# Editing an antibody against ketohydroxyglutarate aldolase

The target is ketohydroxyglutarate aldolase from Cyanophyceae.

Target sequence: MSDEQVQHIIVTVDDRNISVIPSIVAALESAGMKVEQVLPVIGIVTGEVSQSKLEELKSVPGVASVEIDRQMRAI

Starting antibody Fv, numbered sequentially along each chain: VH: QVQLVQSGAEVKKPGSSVKVSCKASGYTFTSDFISWVRQAPGQGLEYLGIINPRYGNANYNEKFKGRVTITADKSTSTAYMELSSLRSEDTAVYYCARYGVRPRSGDYALDVWGQGTMVTVSS VL: DVVMTQSPLSLPVTLGQPASISCRSSQSLTSILGFTYLYWFQQRPGQSPRRLIYEGSNRASGVPDRFSGSGSGTDFTLKISRVEAEDVGVYYCMQDLTGPITFGQGTKLEIK

Predicted structure:
Amino acid sequence: MSDEQVQHIIVTVDDRNISVIPSIVAALESAGMKVEQVLPVIGIVTGEVSQSKLEELKSVPGVASVEIDRQMRAI
Amino acid sequence: QVQLVQSGAEVKKPGSSVKVSCKASGYTFTSDFISWVRQAPGQGLEYLGIINPRYGNANYNEKFKGRVTITADKSTSTAYMELSSLRSEDTAVYYCARYGVRPRSGDYALDVWGQGTMVTVSS
Amino acid sequence: DVVMTQSPLSLPVTLGQPASISCRSSQSLTSILGFTYLYWFQQRPGQSPRRLIYEGSNRASGVPDRFSGSGSGTDFTLKISRVEAEDVGVYYCMQDLTGPITFGQGTKLEIK
Repeated sequence: MSDEQVQHIIVTVDDRNISVIPSIVAALESAGMKVEQVLPVIGIVTGEVSQSKLEELKSVPGVASVEIDRQMRAI
Repeated sequence: QVQLVQSGAEVKKPGSSVKVSCKASGYTFTSDFISWVRQAPGQGLEYLGIINPRYGNANYNEKFKGRVTITADKSTSTAYMELSSLRSEDTAVYYCARYGVRPRSGDYALDVWGQGTMVTVSS
Repeated sequence: DVVMTQSPLSLPVTLGQPASISCRSSQSLTSILGFTYLYWFQQRPGQSPRRLIYEGSNRASGVPDRFSGSGSGTDFTLKISRVEAEDVGVYYCMQDLTGPITFGQGTKLEIK
């Protein structure tokens, strides 16, 4: 029940896997992430995931970290 | 009031090194990347490299690898770019710029720039 | 490296008239995943660059709506619907799909 909360997240790809980011994105999507942006030069994937799937994303091969993104304002 | 404030202008001789500082304020320093870009007089923009201040890992434009070192000091919220073995063609304004990673807020890519630091290399 | 080629390099424009700047990349900046890795920057005389457009067509905060970006693949355009005196400066396209980050040569916009 609490696992229905959607989190906006920032996924960091391991430095060794930047060249294969498209396959990592596909794996993240299969694990339940709705990808919003990919920043290939710095190895970052952003998007949304339900709280219940968050830990599964951390297990995707090539993922170094998953962070919950706090709401930010352009100022 | 996100702000990047750079160190002052420098005049250097060929063969020496320069270290430019970039002090960040108005945001959490470790939450975004810092990149360095230069502009020779009357010329365009040229990327040097980027650092993740959280972990200290840097990536460089291969054109400058071996001569450029980018570092970050979390305790002072300051990034540094050091360029060694200076040549006259390294005369340029050196900019730091935040590489934001938060597309929803518009804090994305090179969204905030420092004021620039003129480095003059003359014999 | 991805080569970014701007045209024209010099753009004299009558005040109040439209302006258009082209940027072509040596490889597609629209990834298989559908993201566009193209940005536009403005550098006014004596100032640091300022981001105008991100992801090909999105205006950055505080950028007037007379600025618009369009294009995909290897061909991108920045348009200013009605040039104002404060628009004088040099405009750069940039890509961040493939390292190193690269910029176009710049387009100098002047009021004639």

All structures and outcomes here are model predictions, untested by experiment.

## The heavy-chain loops and the target helix

The first candidate is heavy S105->G / light L33->V. The serine grazes target M72, and the leucine rests against V25 on a target helix. Here is the call: predicted binding is down, so the starting design remains the running best. The complex cannot be placed reliably, but glycine may loosen the heavy loop, and valine may fall short of the helix.

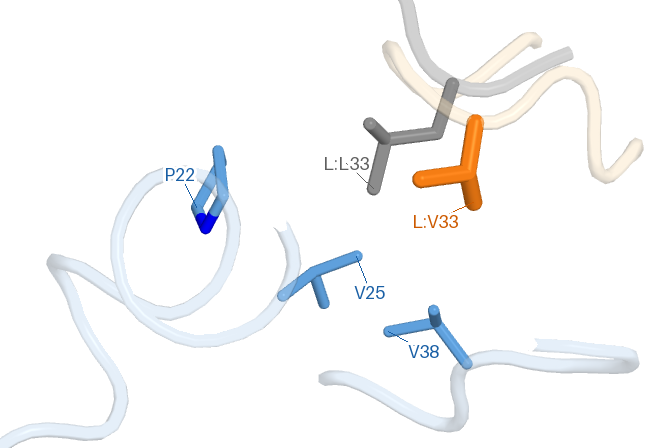
Light L33->V overlaid on the earlier pose near target P22, V25 and V38, with the old side chain gray, the new one orange and target residues blue. These views use one predicted model apiece and draw its polar contacts as dashes; the description keeps to bonds found in a majority of the models.

Next is heavy V101->S / P103->H, where valine touches target L39 and I44, and proline meets target Q37. With these edits, the binder is predicted to hold the target far less firmly. No dependable pose emerges. Losing a hydrophobic contact, the proline's rigidity or both could be responsible.

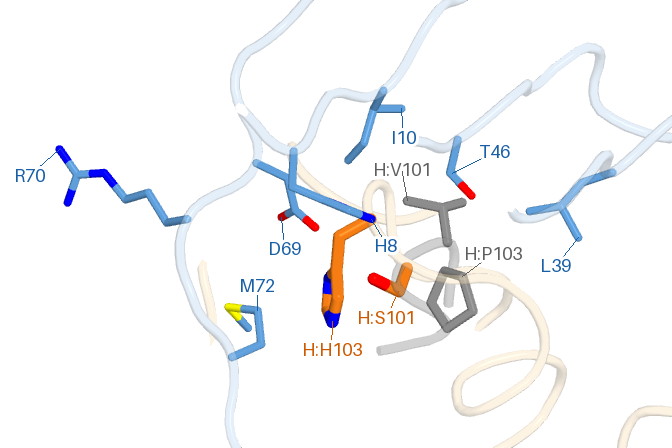
Heavy V101->S / P103->H overlaid on the earlier pose, near target I10, L39 and T46.

Heavy F33->Y / S105->Y changes a ring lying against target I42 and the serine beside target M72. Predicted verdict: a gain, making this the running best. Heavy Y33 keeps the I42 contact, heavy Y105 settles against M72, and heavy D107 gains a salt bridge to target R73. Light I32 also reaches target P22, while heavy R104 loses its bridge to target E48. Covering methionine with an aromatic ring plausibly helps, though neither edit is tested alone.

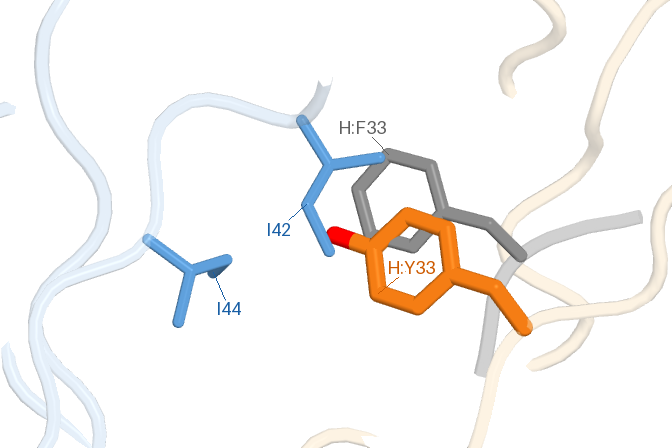
Heavy F33->Y beside target I42 and I44.

## Along the target strand from E36 toward V41

Light S31->T / D96->S replaces a serine with no lasting target contact and an aspartate that brushes target P40 and V41. Here is the call: predicted binding is down. Both new residues behave much like the old ones, although light I32 loses target P22. Contacts at the edited sites do not explain the drop.

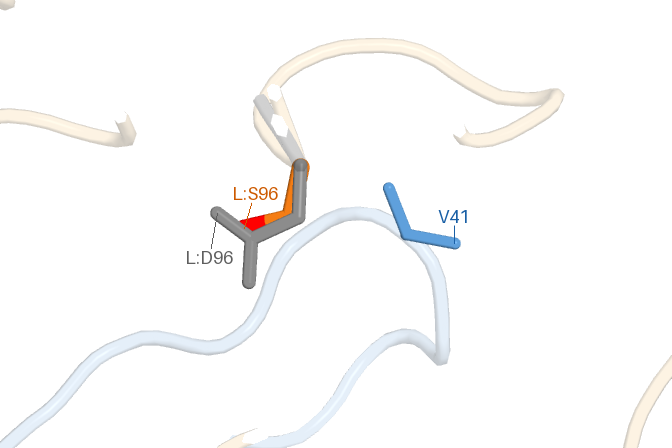
Light D96->S beside target V41.

Heavy R54->K / heavy V101->W / light E55->Q alters, respectively, a salt bridge to target E67, a contact with target L39 and a hydrogen bond to target Q37. With these edits, the modelled grip is far weaker. Lysine keeps the bridge and tryptophan reaches target I10, L39, I42 and T46, but glutamine loses the hydrogen bond. More contact need not be better: the lost bond or the strain of fitting a large ring may outweigh it.

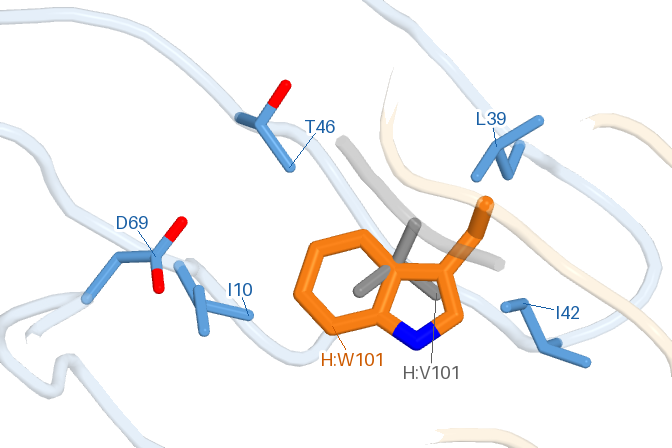
Heavy V101->W among target I10, L39, I42, T46 and D69.

Light F35->Y / E55->S changes the ring lying along target E36, Q37 and V38, plus the same hydrogen-bonding glutamate. Predicted verdict: a large loss. Tyrosine bonds to the backbone of target E36 but leaves V38, serine makes no lasting contact, and light I32 and L33 lose the helix. Both candidates that replace light E55 fare badly, suggesting that its bond to target Q37 matters.

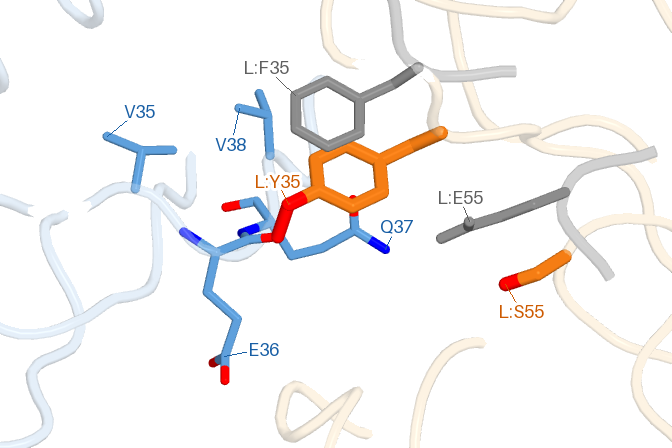
Light F35->Y / E55->S along target V35, E36, Q37 and V38.

In light I32->E / Y37->I / D96->I, the original isoleucine touches target P22 and the aspartate skims target P40 and V41. The tyrosine lies against target V38 and P40 and hydrogen-bonds to the V38 backbone. Here is the call: predicted binding is sharply down. The pose is uncertain, but removing that bond and putting a charge beside a nonpolar patch are both plausible costs.

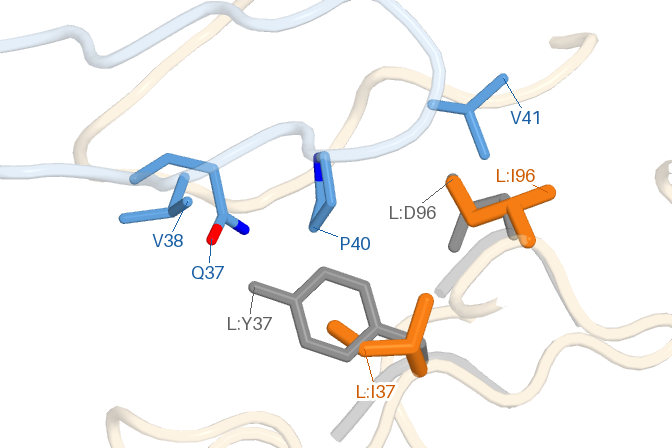
Light Y37->I / D96->I overlaid on the earlier pose, near target V38, P40 and V41.

Light S31->F / F35->I puts a ring where serine makes no stable contact and removes the one along target E36 to V38. With this pair, the binder is predicted to hold the target more firmly, and it becomes the running best. Light F31 nestles among target I18, I21, P22 and P40, while light I35 keeps only target Q37. Heavy Y105 also gains a bond to the backbone of target R73. Burying the hydrophobic patch probably more than repays the contact lost along the strand.

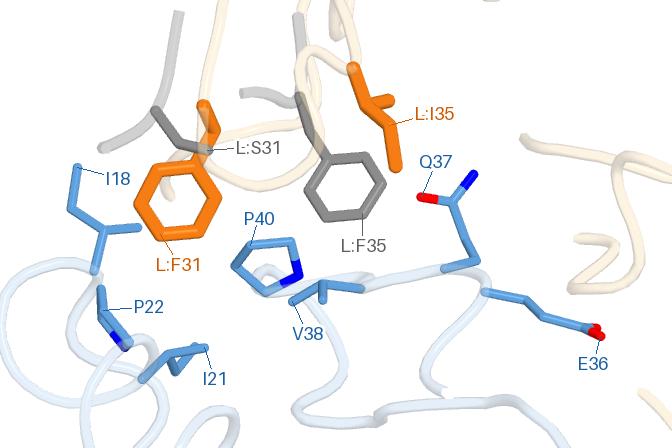
Light S31->F / F35->I with target I18, I21, P22, Q37 and P40.

## Target V41, I42 and the C-terminal tail

Heavy Y99->R / heavy D107->A / light I101->V changes residues that respectively touch target I42, form a salt bridge with target R73 and touch target V41. Predicted verdict: a loss. Arginine only grazes target L39, alanine loses the bridge, and valine scarcely reaches V41. Heavy Y105 also gives up target M72 and its backbone bond. The cost may be spread across these sites.

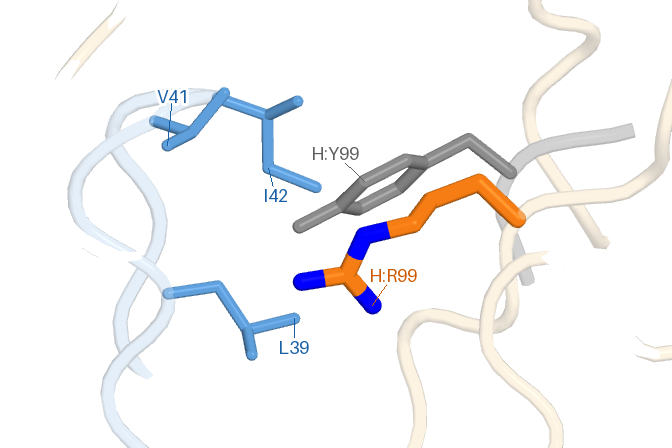
Heavy Y99->R near target L39, V41 and I42.

Heavy Y105->N / light I101->W replaces the ring against target M72 and R73 and the isoleucine against target V41. Here is the call: predicted binding is down. Asparagine still touches M72 and bonds to the backbone of target Q71, and tryptophan keeps V41. However, both heavy 105 and heavy D107 lose target R73, so a looser hold on the tail may be the cause.

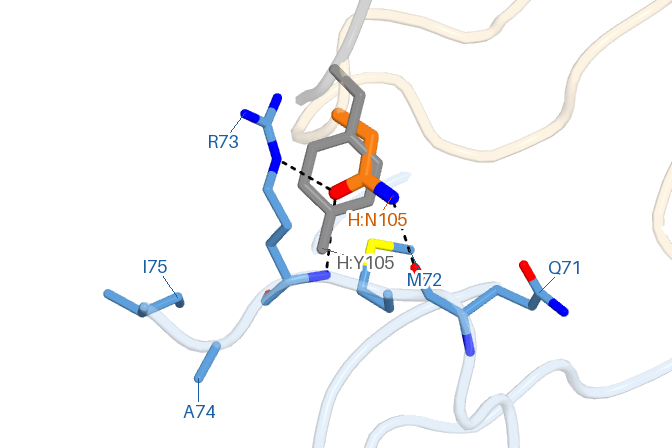
Heavy Y105->N beside target Q71, M72 and R73.

In heavy V101->I / light T30->D / light G99->Q, the valine contacts target L39 and I44, the threonine has no regular target partner, and the glycine just reaches target V41. With these edits, the modelled hold is firmer, giving a new running best. Isoleucine keeps both contacts, and aspartate stays unengaged. Glutamine lies against V41 and bonds to its backbone; heavy Y99 and light D96 also close on V41 as light I101 lets go. That reorganization is a likely benefit, though the three edits cannot be separated.

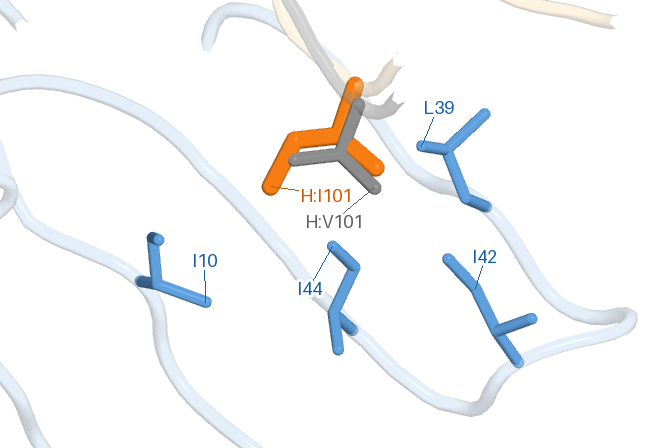
Heavy V101->I among target I10, L39, I42 and I44.

Heavy Y99->D / light L97->I changes the ring on target V41 and I42 and the leucine on target I18. Predicted verdict: a large loss, with no trustworthy pose. Both charged replacements for heavy Y99 appear in losing candidates, as might be expected beside two hydrophobic side chains, although the light edit could contribute.

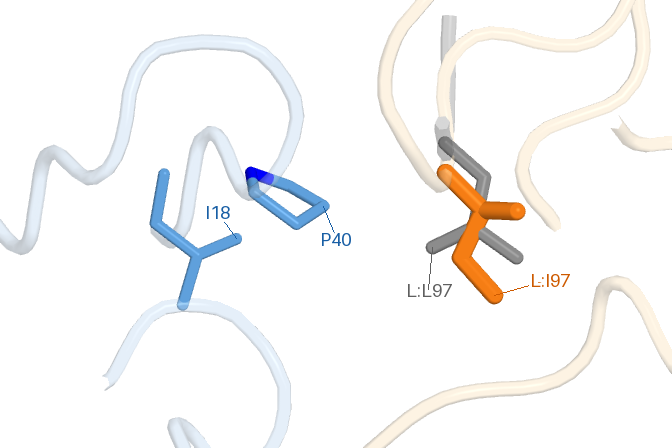
Light L97->I overlaid on the earlier pose, near target I18 and P40.

Heavy Y33->K / Y55->S / Y105->N removes tyrosines that respectively touch target I42, hydrogen-bond to target E67 and cover target M72 and R73. Here is the call: predicted binding is down. Lysine still meets I42, but serine loses E67. Asparagine bonds to the backbone of target Q71 and R73 without the ring's packing. Small polar groups seem a poor substitute for these broad surfaces.

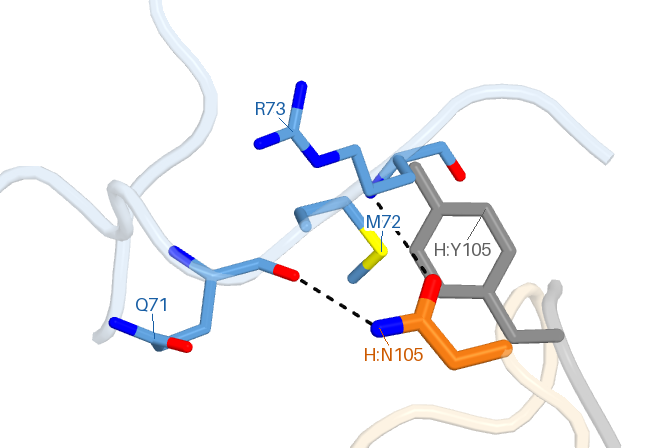
Heavy Y105->N with target Q71, M72 and R73.

## The light chain around target P40

Heavy Y108->S / light Y37->I replaces one tyrosine that brushes target Q37 and another that engages target V38 and P40. With this pair, the binder is predicted to hold the target less firmly. Neither replacement keeps a stable contact, light F31 shifts off target I18 and I21, and heavy I101 leaves target I44. Light Y37 may help position its neighbours as well as supplying a backbone bond.

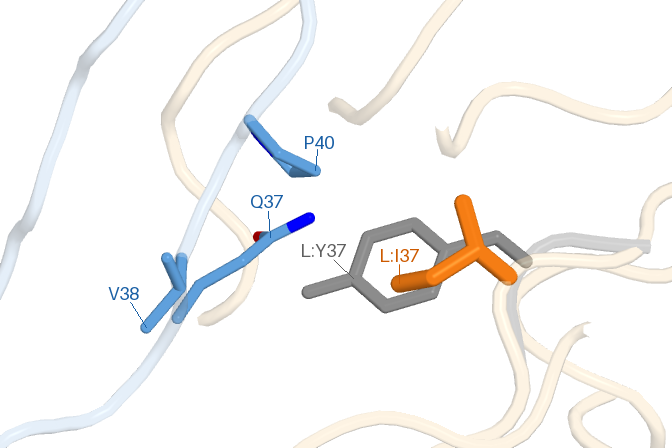
Light Y37->I near target Q37, V38 and P40.

Light Q27->Y / Y37->L / D96->F changes that tyrosine again, along with a glutamine grazing target I18 and the aspartate against target V41. Predicted verdict: a large loss. Light Y27 finds no partner, while light F96 spreads over target L39, V41 and I42. Leucine keeps target P40 but loses V38, and the added hydrophobic contact apparently cannot make up for the missing hydrogen bond.

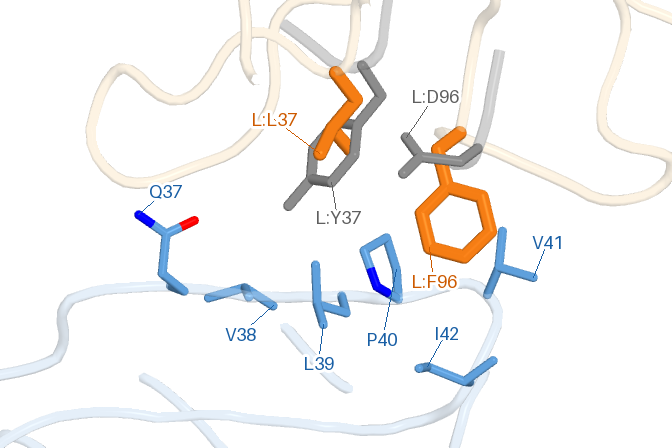
Light Y37->L / D96->F along target Q37 through I42.

In heavy R104->K / light F31->Y, the arginine forms salt bridges with target E36 and E48, and the phenylalanine covers target I18, I21, P22 and P40. Predicted verdict: about neutral, so the running best stands. Lysine keeps both bridges, suggesting that the charge is what counts. Tyrosine retains only the two prolines, and light L97 and T98 lose target I18; the contacts do not explain why this costs so little.

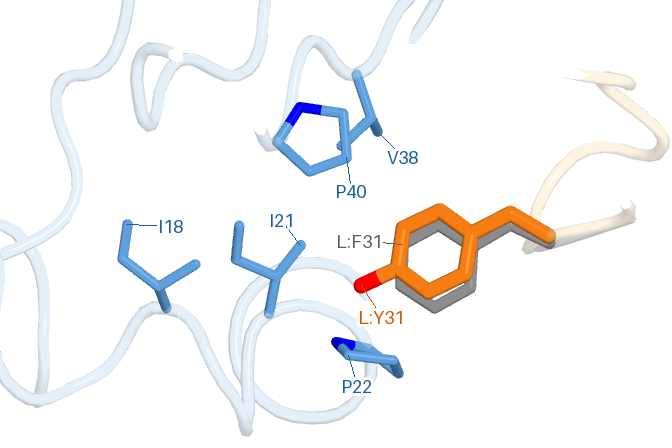
Light F31->Y among target I18, I21, P22, V38 and P40.

## The whole interface

The best design carries heavy F33->Y / V101->I / S105->Y and light T30->D / S31->F / F35->I / G99->Q. It is predicted to bind far better than the start, and its interface is modelled with confidence.

Final sequences: VH: QVQLVQSGAEVKKPGSSVKVSCKASGYTFTSDYISWVRQAPGQGLEYLGIINPRYGNANYNEKFKGRVTITADKSTSTAYMELSSLRSEDTAVYYCARYGIRPRYGDYALDVWGQGTMVTVSS VL: DVVMTQSPLSLPVTLGQPASISCRSSQSLDFILGITYLYWFQQRPGQSPRRLIYEGSNRASGVPDRFSGSGSGTDFTLKISRVEAEDVGVYYCMQDLTQPITFGQGTKLEIK

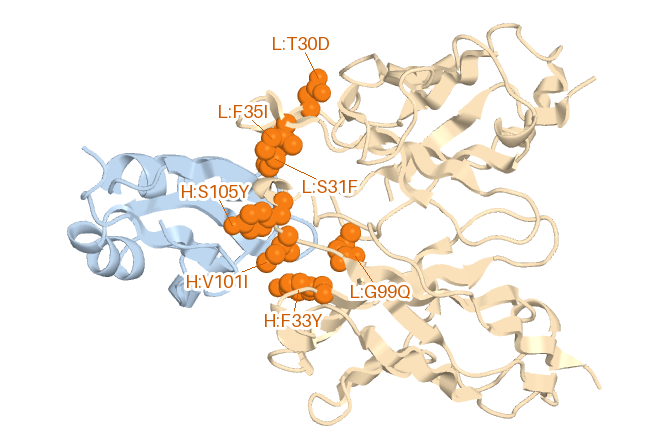
The final complex, with the target pale blue, the binder pale orange and side chains that differ from the start as orange spheres.

Because every candidate combines edits, the preferences at single positions are inferences. The predictions favor aromatic rings on the target's hydrophobic patches: light 31 by target P22 and P40, heavy 33 and 99 on target I42, and heavy 105 along target M72 and R73. At heavy 101, facing target L39 and I44, they favor a medium hydrophobic side chain, valine or isoleucine.

They also favor well-placed hydrogen bonds, from light Y37 and Q99 to the backbone of target V38 and V41, and between light E55 and target Q37. Positive charges at heavy 54, 102 and 104 complement target E67, D69 and the E36 and E48 pair, respectively.

The changes to avoid, on these predictions, are a charge at heavy 99, serine or tryptophan at heavy 101, a small residue at heavy 105, and replacements for light Y37, E55 or D96, even when the candidate gains contacts.